The target is a DUF5615 domain-containing protein from Hyphomonadaceae.

Target sequence: MFLIDENLSWRLVRLIEQEFPDCRHLSSCGLMTARDEDVWAYAKANGFVLLSKDDDMQELVERHGAPPKLVWLKLGNVSTSQIAQVMLSRANDIRDFLQSPSGQLLVLD

Starting nanobody, numbered sequentially rather than by an antibody scheme: QVQLQESGGGLVQAGGSLRLSCAASGSIENAELMGWYRQAPGKQREFVAISNVESPSYAGSVKGRFTISRDNAKNTVYLQMNSLEPEDTAVYYCNVFIDDEHYWGQGTQVTVSA

Computed backbone of the complex, before any changes:
């Protein structure tokens, strides 16, 4: 499902699991020090959608196109539970994006 | 281990109000998230209201009509439902997230007659 970038809490996996099962954080994949290109390639190879607040990750996805798709968090400085609340409250919109054959980037702001 | 029990459901005419309660067997003071979901016959369970410690979010279909709240002293989460519509008919489930675990109640039936 989602591959959760290093600058987001691993706790998101459990917080959002009722709507988004099978998410992984980079810490559980051995990728905590990986370059953004390596994270991107891992997500592509393993069928993950990227979840990140990182501008560099957004630039990678824009340059190469989907797959992988990106859900890009532009929420500012918010807590992990606030991020989870946004994702859970917008679960239908996110699932529609994930199922879209042409979707590349979803901005959550 | 927290057990949740919903109550306050029942049969009500359209335009009416109900207040759902979700009583927890232990403290909910440290709950990071709490919320209400509902499931109508033949449909998937859907988000109704979610609150972190700061502010709530609501499904568009219930915004302005429903209010989530909690009382930590009573270890209870509430859903005030106003201006009820037949489309609100569903089993309503309470959820809390405490100590990295989600806990669910068994649900309470709400039926809104035309």

All structures and effects on binding described here are computed, not measured.

Given Glu32 to Asp in the binder's CDR1, the model expects diminished binding relative to the starting design, which remains the incumbent. Both acids form a salt bridge with target Arg11. Aspartate is one methylene shorter, but since the pairing survives, the contacts do not explain the decline.

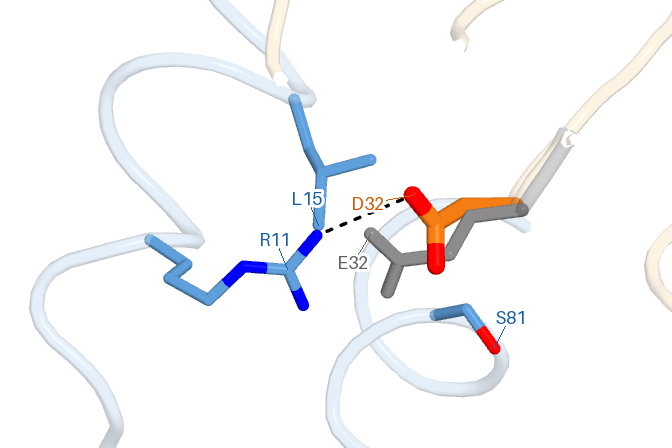
Glu32 to Asp beside target Arg11, Leu15 and Ser81, with the old side chain in gray, the new one in orange and target residues in blue. The close-ups each come from a single predicted structure, whose polar contacts are dashed; the text goes by what most predictions agree on, which may be fewer bonds.

The mutant bearing Leu33 to Asn, also in CDR1, is predicted to underperform the incumbent by a wide margin. Leucine rests against Leu15 on a target helix, whereas the mutant cannot be placed on the target with confidence. A polar amide is probably a poor partner for this hydrophobic side chain.

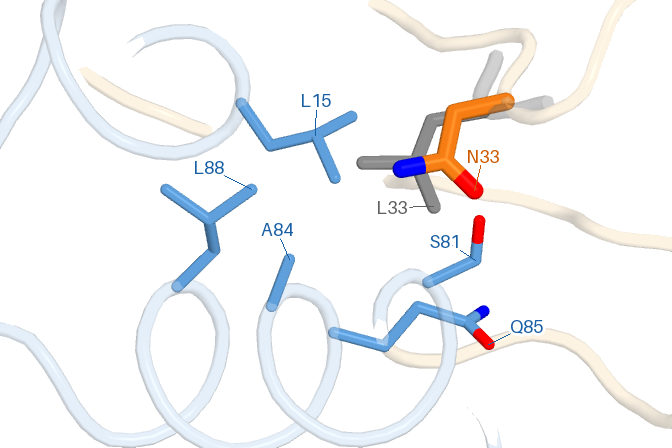
Leu33 to Asn, with target Leu15, Ser81, Ala84, Gln85 and Leu88.

Computed assessment of Ser57 to Trp in CDR2 places it far below the incumbent. The serine lies against target Gln85 and hydrogen-bonds to it. With tryptophan, no reliable binding arrangement emerges, which suggests that the indole is too bulky for a site occupied by a small hydroxyl.

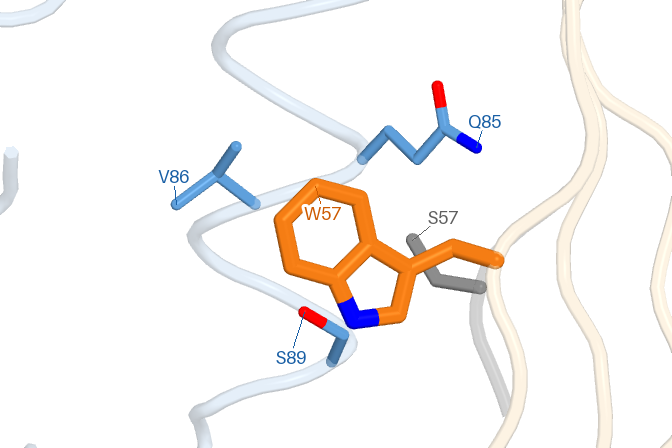
Ser57 to Trp, with target Gln85, Val86 and Ser89.

Against the incumbent, Asn95 to Ala in CDR3 is predicted to make a much poorer binder. Asn95 only grazes target Gln18, yet the alanine mutant has no dependable modelled complex. So slight a contact does not account for the loss, although the amide may help to organize the neighbouring binder residues.

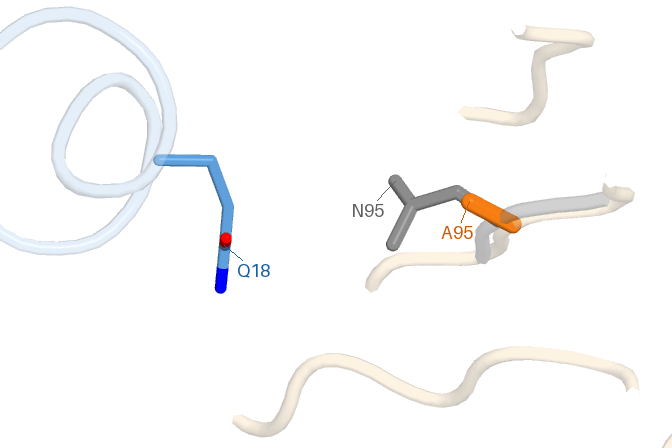
Asn95 to Ala, with target Gln18.

For Ile50 to Gln in CDR2, the prediction is a large regression from the incumbent. Isoleucine nestles against Gln85 and Leu88 of the target, and replacing it leaves the binder's position uncertain. Glutamine likely fails to supply the branched, nonpolar surface that suits Leu88.

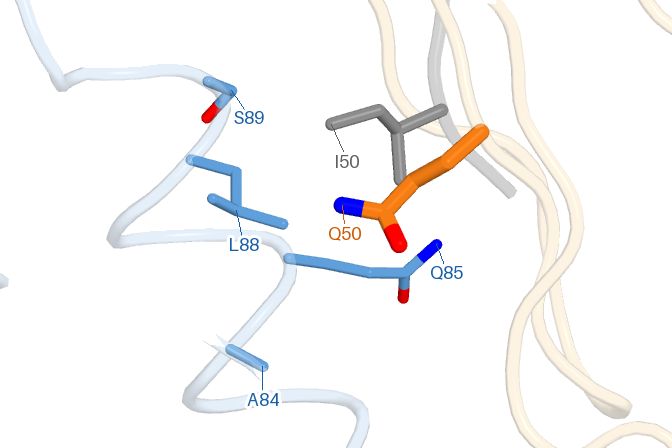
Ile50 to Gln, with target Ala84, Gln85, Leu88 and Ser89.

Per the model, binding moves upward after Asn52 to Ser in CDR2, and this mutant becomes the incumbent. Like asparagine, serine hydrogen-bonds to target Gln85 through both its main chain and its side chain, but its packing contact is with target Ser81 instead of Gln85. The smaller residue may fit more comfortably against this helix.

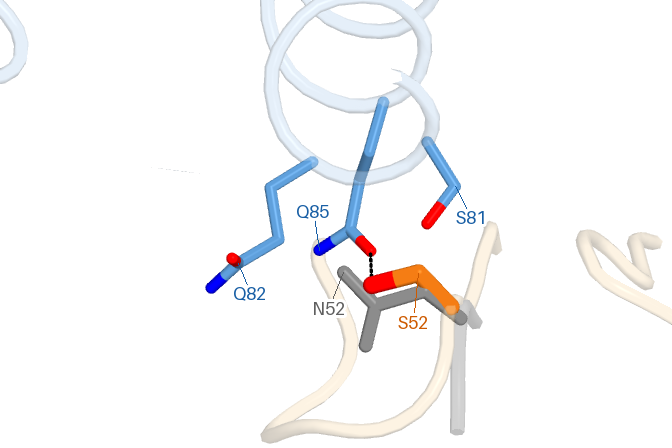
Asn52 to Ser, with target Ser81, Gln82 and Gln85.

Given Glu32 to Asp, now on the Ser52 background, the model expects greatly diminished binding. The salt bridge with target Arg11 persists, and the aspartate adds a main-chain hydrogen bond to target Ser81. Nothing in these contacts explains the drop, and an added bond is evidently no guarantee of a better prediction.

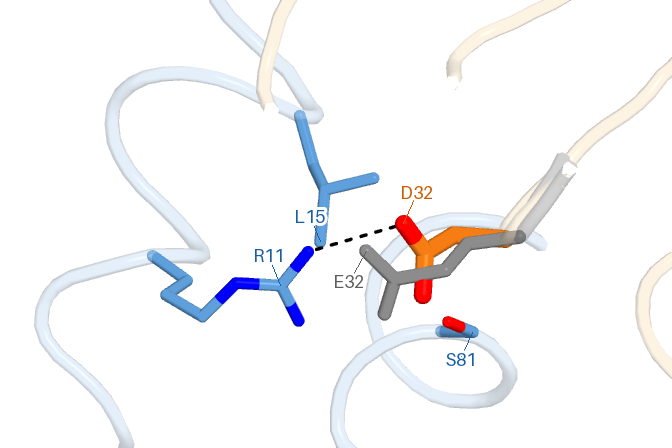
Glu32 to Asp on the Ser52 background, with target Arg11, Leu15 and Ser81.

The binder bearing Phe97 to Tyr in CDR3 falls well short of the incumbent in the prediction. The phenyl ring lies against target Arg14 and Leu15, while the tyrosine mutant yields no trustworthy placement. The only addition is a hydroxyl, which may be crowded or buried without a hydrogen-bonding partner.

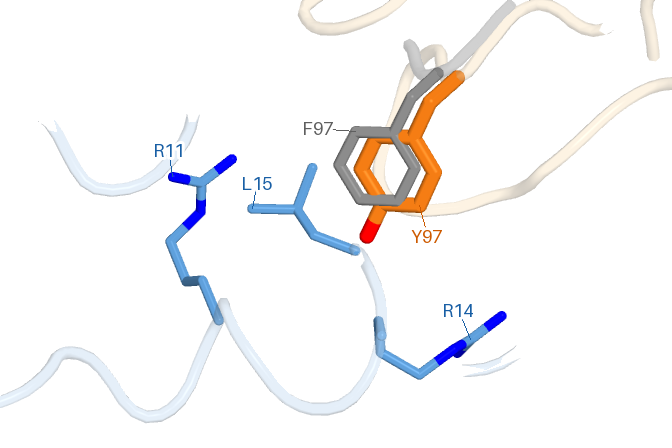
Phe97 to Tyr, with target Arg11, Arg14 and Leu15.

Modelling of Pro56 to Ser in CDR2 puts it about level with the incumbent, and the edit is not kept. Either residue makes only glancing contact with target Gln85. Next door, binder Ser55 trades its main-chain hydrogen bond to Gln85 for one from its side chain. The loop appears not to depend on proline's rigidity.

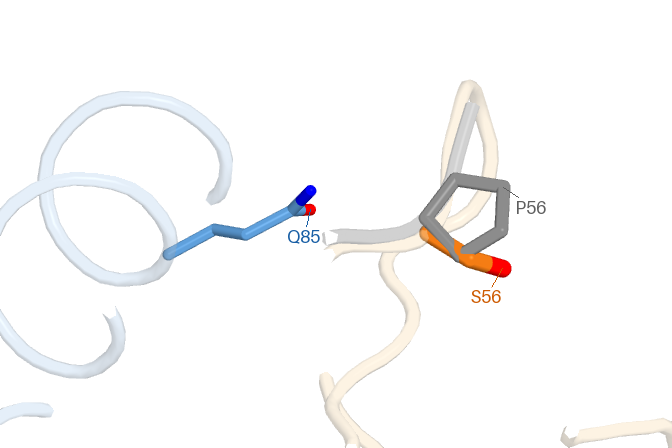
Pro56 to Ser, with target Gln85.

Val53 to Leu, also in CDR2, is predicted to leave binding essentially unchanged, so the incumbent stands. Neither side chain has a persistent contact with the target, which probably explains the tolerance. Binder Leu33 gains a contact with target Ser81, without evident benefit.

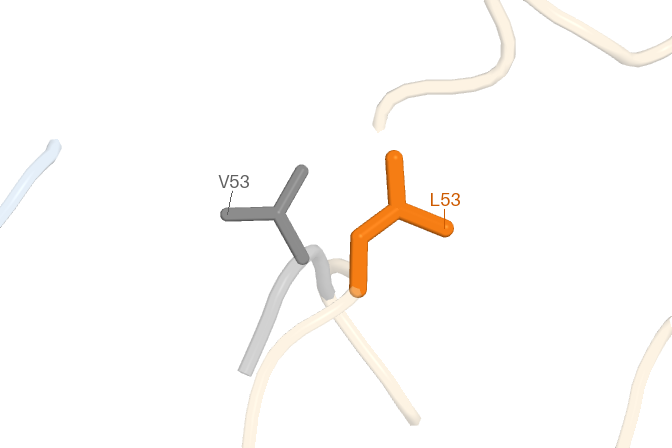
Val53 to Leu, with no target residue near enough to be drawn.

For Ser52 to Thr, the prediction is no appreciable change from the incumbent, and serine is retained. Threonine gives up the hydrogen bonds to target Gln85 and instead sits against target Ser81, Gln82 and Gln85, while binder Ile50 gains a main-chain bond to Gln85. These changes may offset one another, suggesting that a compact residue can serve here without serine's particular bonds.

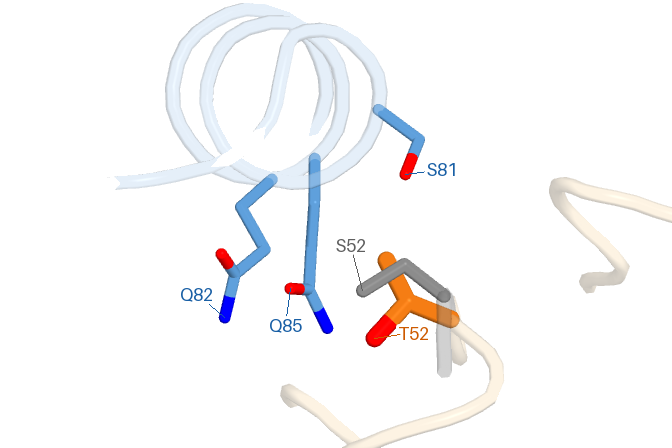
Ser52 to Thr, with target Ser81, Gln82 and Gln85.

Modelled binding moves downward from the incumbent after Asp100 to Asn in CDR3. Aspartate forms a salt bridge with target Arg11 and a main-chain hydrogen bond to target Arg14. Asparagine makes neither and simply leans on target Trp10 and Arg14, and binder His102 loses its packing with target Gln18. Because the two side chains are similar in size, the missing negative charge is the likeliest cause.

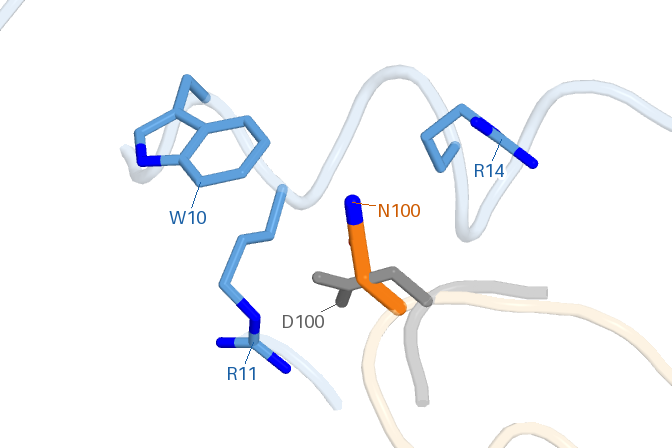
Asp100 to Asn, with target Trp10, Arg11 and Arg14.

Given Ser52 to His, the model expects weaker binding than the incumbent's. Histidine keeps the main-chain hydrogen bond to target Gln85, loses the side-chain one and touches target Ser81 and Gln82. Threonine lacks that side-chain bond too at no clear cost, so the bulk of the ring is the more plausible problem.

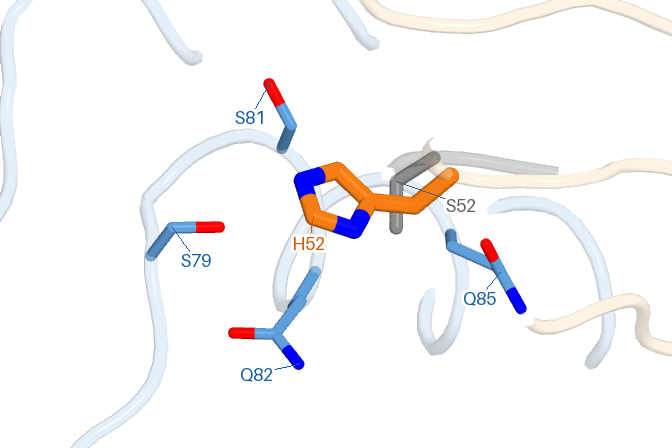
Ser52 to His, with target Ser79, Ser81, Gln82 and Gln85.

The mutant bearing Ile50 to Pro is predicted to perform far worse than the incumbent. Proline still meets target Gln85 but no longer reaches Leu88, and binder Ser52 loses its contacts with target Ser81 and Gln85. New packing of binder Glu32 with target Leu15, and of binder Phe47 with target Leu88, does not compensate. Like glutamine, proline probably cannot reproduce isoleucine's hydrophobic fit, and it may also distort the backbone.

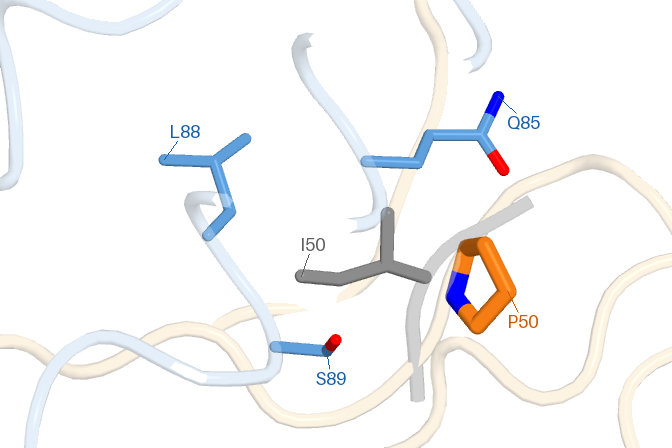
Ile50 to Pro, with target Gln85, Leu88 and Ser89.

Computed assessment of Ser52 to Trp places it far below the incumbent. Serine's close contacts with target Ser81 and Gln85 give way to a complex that cannot be modelled reliably. The series at this position suggests limited room, since serine and threonine fare best, asparagine and histidine less well, and tryptophan worst.

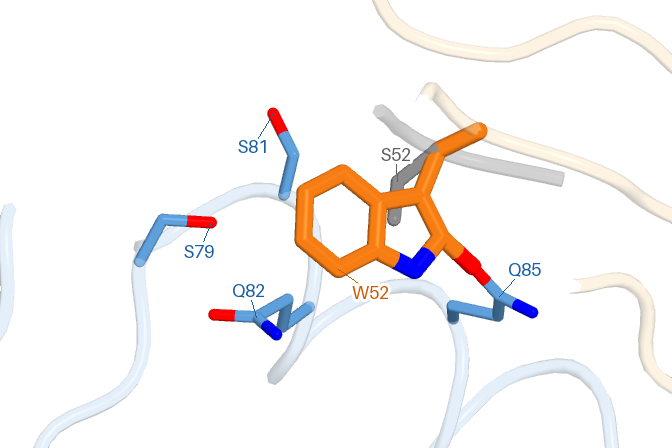
Ser52 to Trp, with target Ser79, Ser81, Gln82 and Gln85.

Against the incumbent, Asp100 to Pro is predicted to give a much poorer binder. Aspartate engages target Arg11 and Arg14, whereas the proline mutant finds no convincing position on the target. Proline removes the charge, as asparagine does, and it also restricts the backbone and lacks an amide hydrogen, which may explain the heavier penalty.

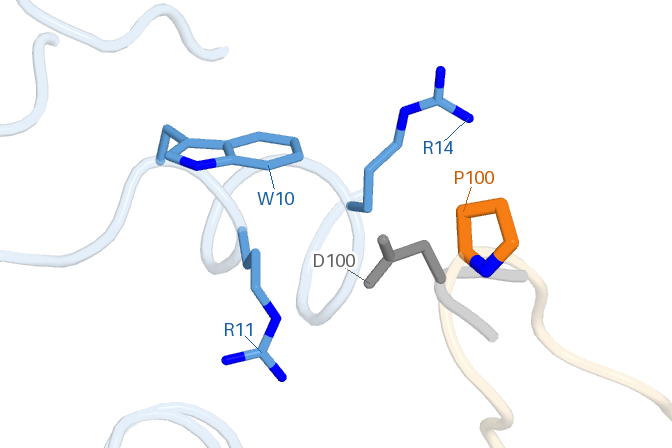
Asp100 to Pro, with target Trp10, Arg11 and Arg14.

For Glu101 to Gln in CDR3, the prediction is little or no change, and the incumbent is kept. The salt bridge with target Arg14 dwindles to a marginal contact, while binder Leu33 picks up packing with target Ser81. This charge appears more dispensable than that of Asp100, so neighbouring salt bridges need not contribute equally.

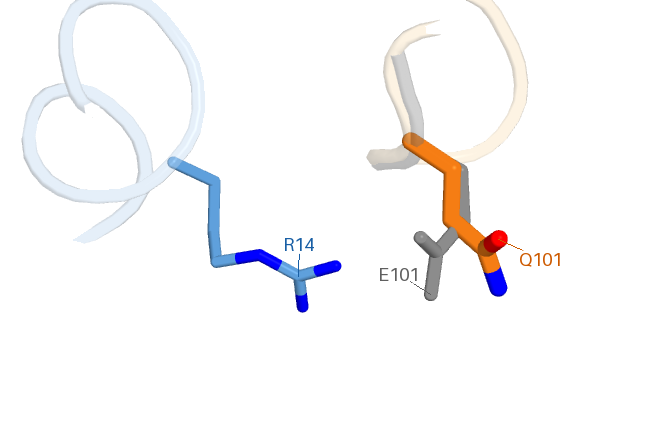
Glu101 to Gln, with target Arg14.

Per the model, binding rises after His102 to Trp in CDR3, and this mutant becomes the incumbent. Tryptophan preserves histidine's hydrogen bonding to the backbone of target Arg14 and Leu15, and its packing shifts from target Leu15 and Gln18 to Leu15 and Leu88. Binder Asn95 gains a hydrogen bond to target Gln18, while binder Ser52 loses its contact with target Ser81. The indole probably helps by retaining a ring NH donor while covering both leucines with a larger nonpolar face.

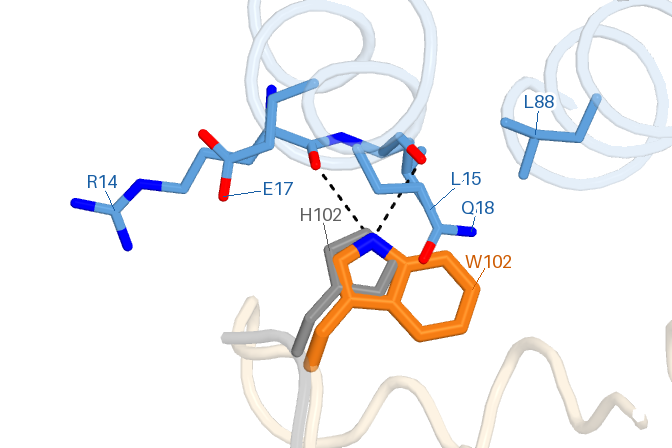
His102 to Trp, with target Arg14, Leu15, Glu17, Gln18 and Leu88.

Given Glu32 to Asp on the background carrying Ser52 and Trp102, the model expects roughly unaltered binding, and glutamate stays. Aspartate maintains the salt bridge with target Arg11 and adds a hydrogen bond to target Ser81, while binder Leu33 gains packing with target Gln85. The contacts do not reveal why an edit that is costly on the earlier backgrounds is tolerated on this one.

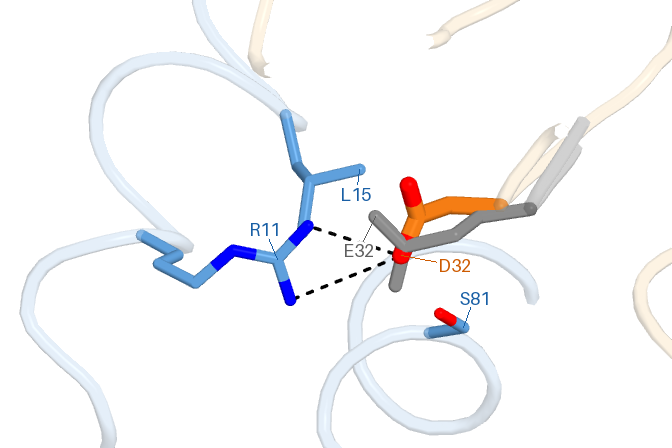
Glu32 to Asp on the Ser52 and Trp102 background, with target Arg11, Leu15 and Ser81.

The best design overall carries Asn52 to Ser and His102 to Trp. It is predicted to bind far better than the starting nanobody, and its interface is modelled with confidence.

Final sequence: QVQLQESGGGLVQAGGSLRLSCAASGSIENAELMGWYRQAPGKQREFVAISSVESPSYAGSVKGRFTISRDNAKNTVYLQMNSLEPEDTAVYYCNVFIDDEWYWGQGTQVTVSA

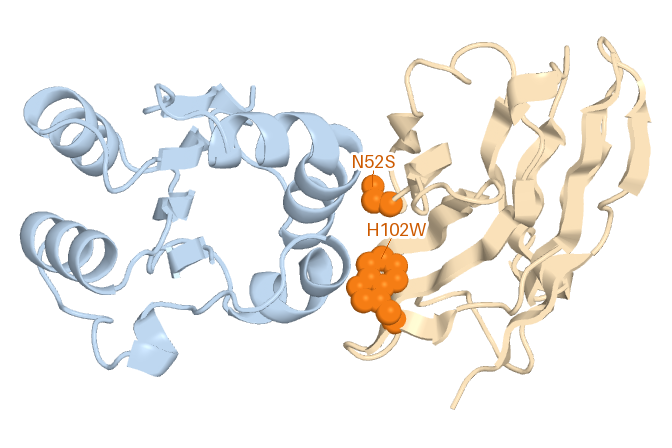
The whole final complex, with the target in pale blue, the binder in pale orange and the side chains that differ from the start as orange spheres.

The predictions favor a binder that covers Leu15 and Leu88 on the target's helices with well-fitted hydrophobic side chains. These are leucine at binder position 33, isoleucine at 50, phenylalanine at 97 and tryptophan at 102, whose ring can also hydrogen-bond to the target backbone. Every polar substitution tried at 33, 50 and 97 is heavily penalized, even a single added hydroxyl.

Near target Gln85, the predictions favor small polar residues, with serine or threonine at binder position 52 and serine at 57. Target Arg11 is best met by aspartate at 100 and by glutamate at 32, where aspartate never improves the prediction and sometimes harms it. Asn95 is worth retaining opposite target Gln18. Binder framework residues Tyr37 and Trp104 also contact Gln18, and Phe47 contacts target Ser89, but their importance is untested.

Binder positions 53, 56 and 101 each tolerate the one edit tried. Besides added polarity in the hydrophobic patch, the changes to avoid on these predictions are aromatic rings at 52 or 57, proline at 50 or 100, alanine at 95 and loss of the negative charge at 100.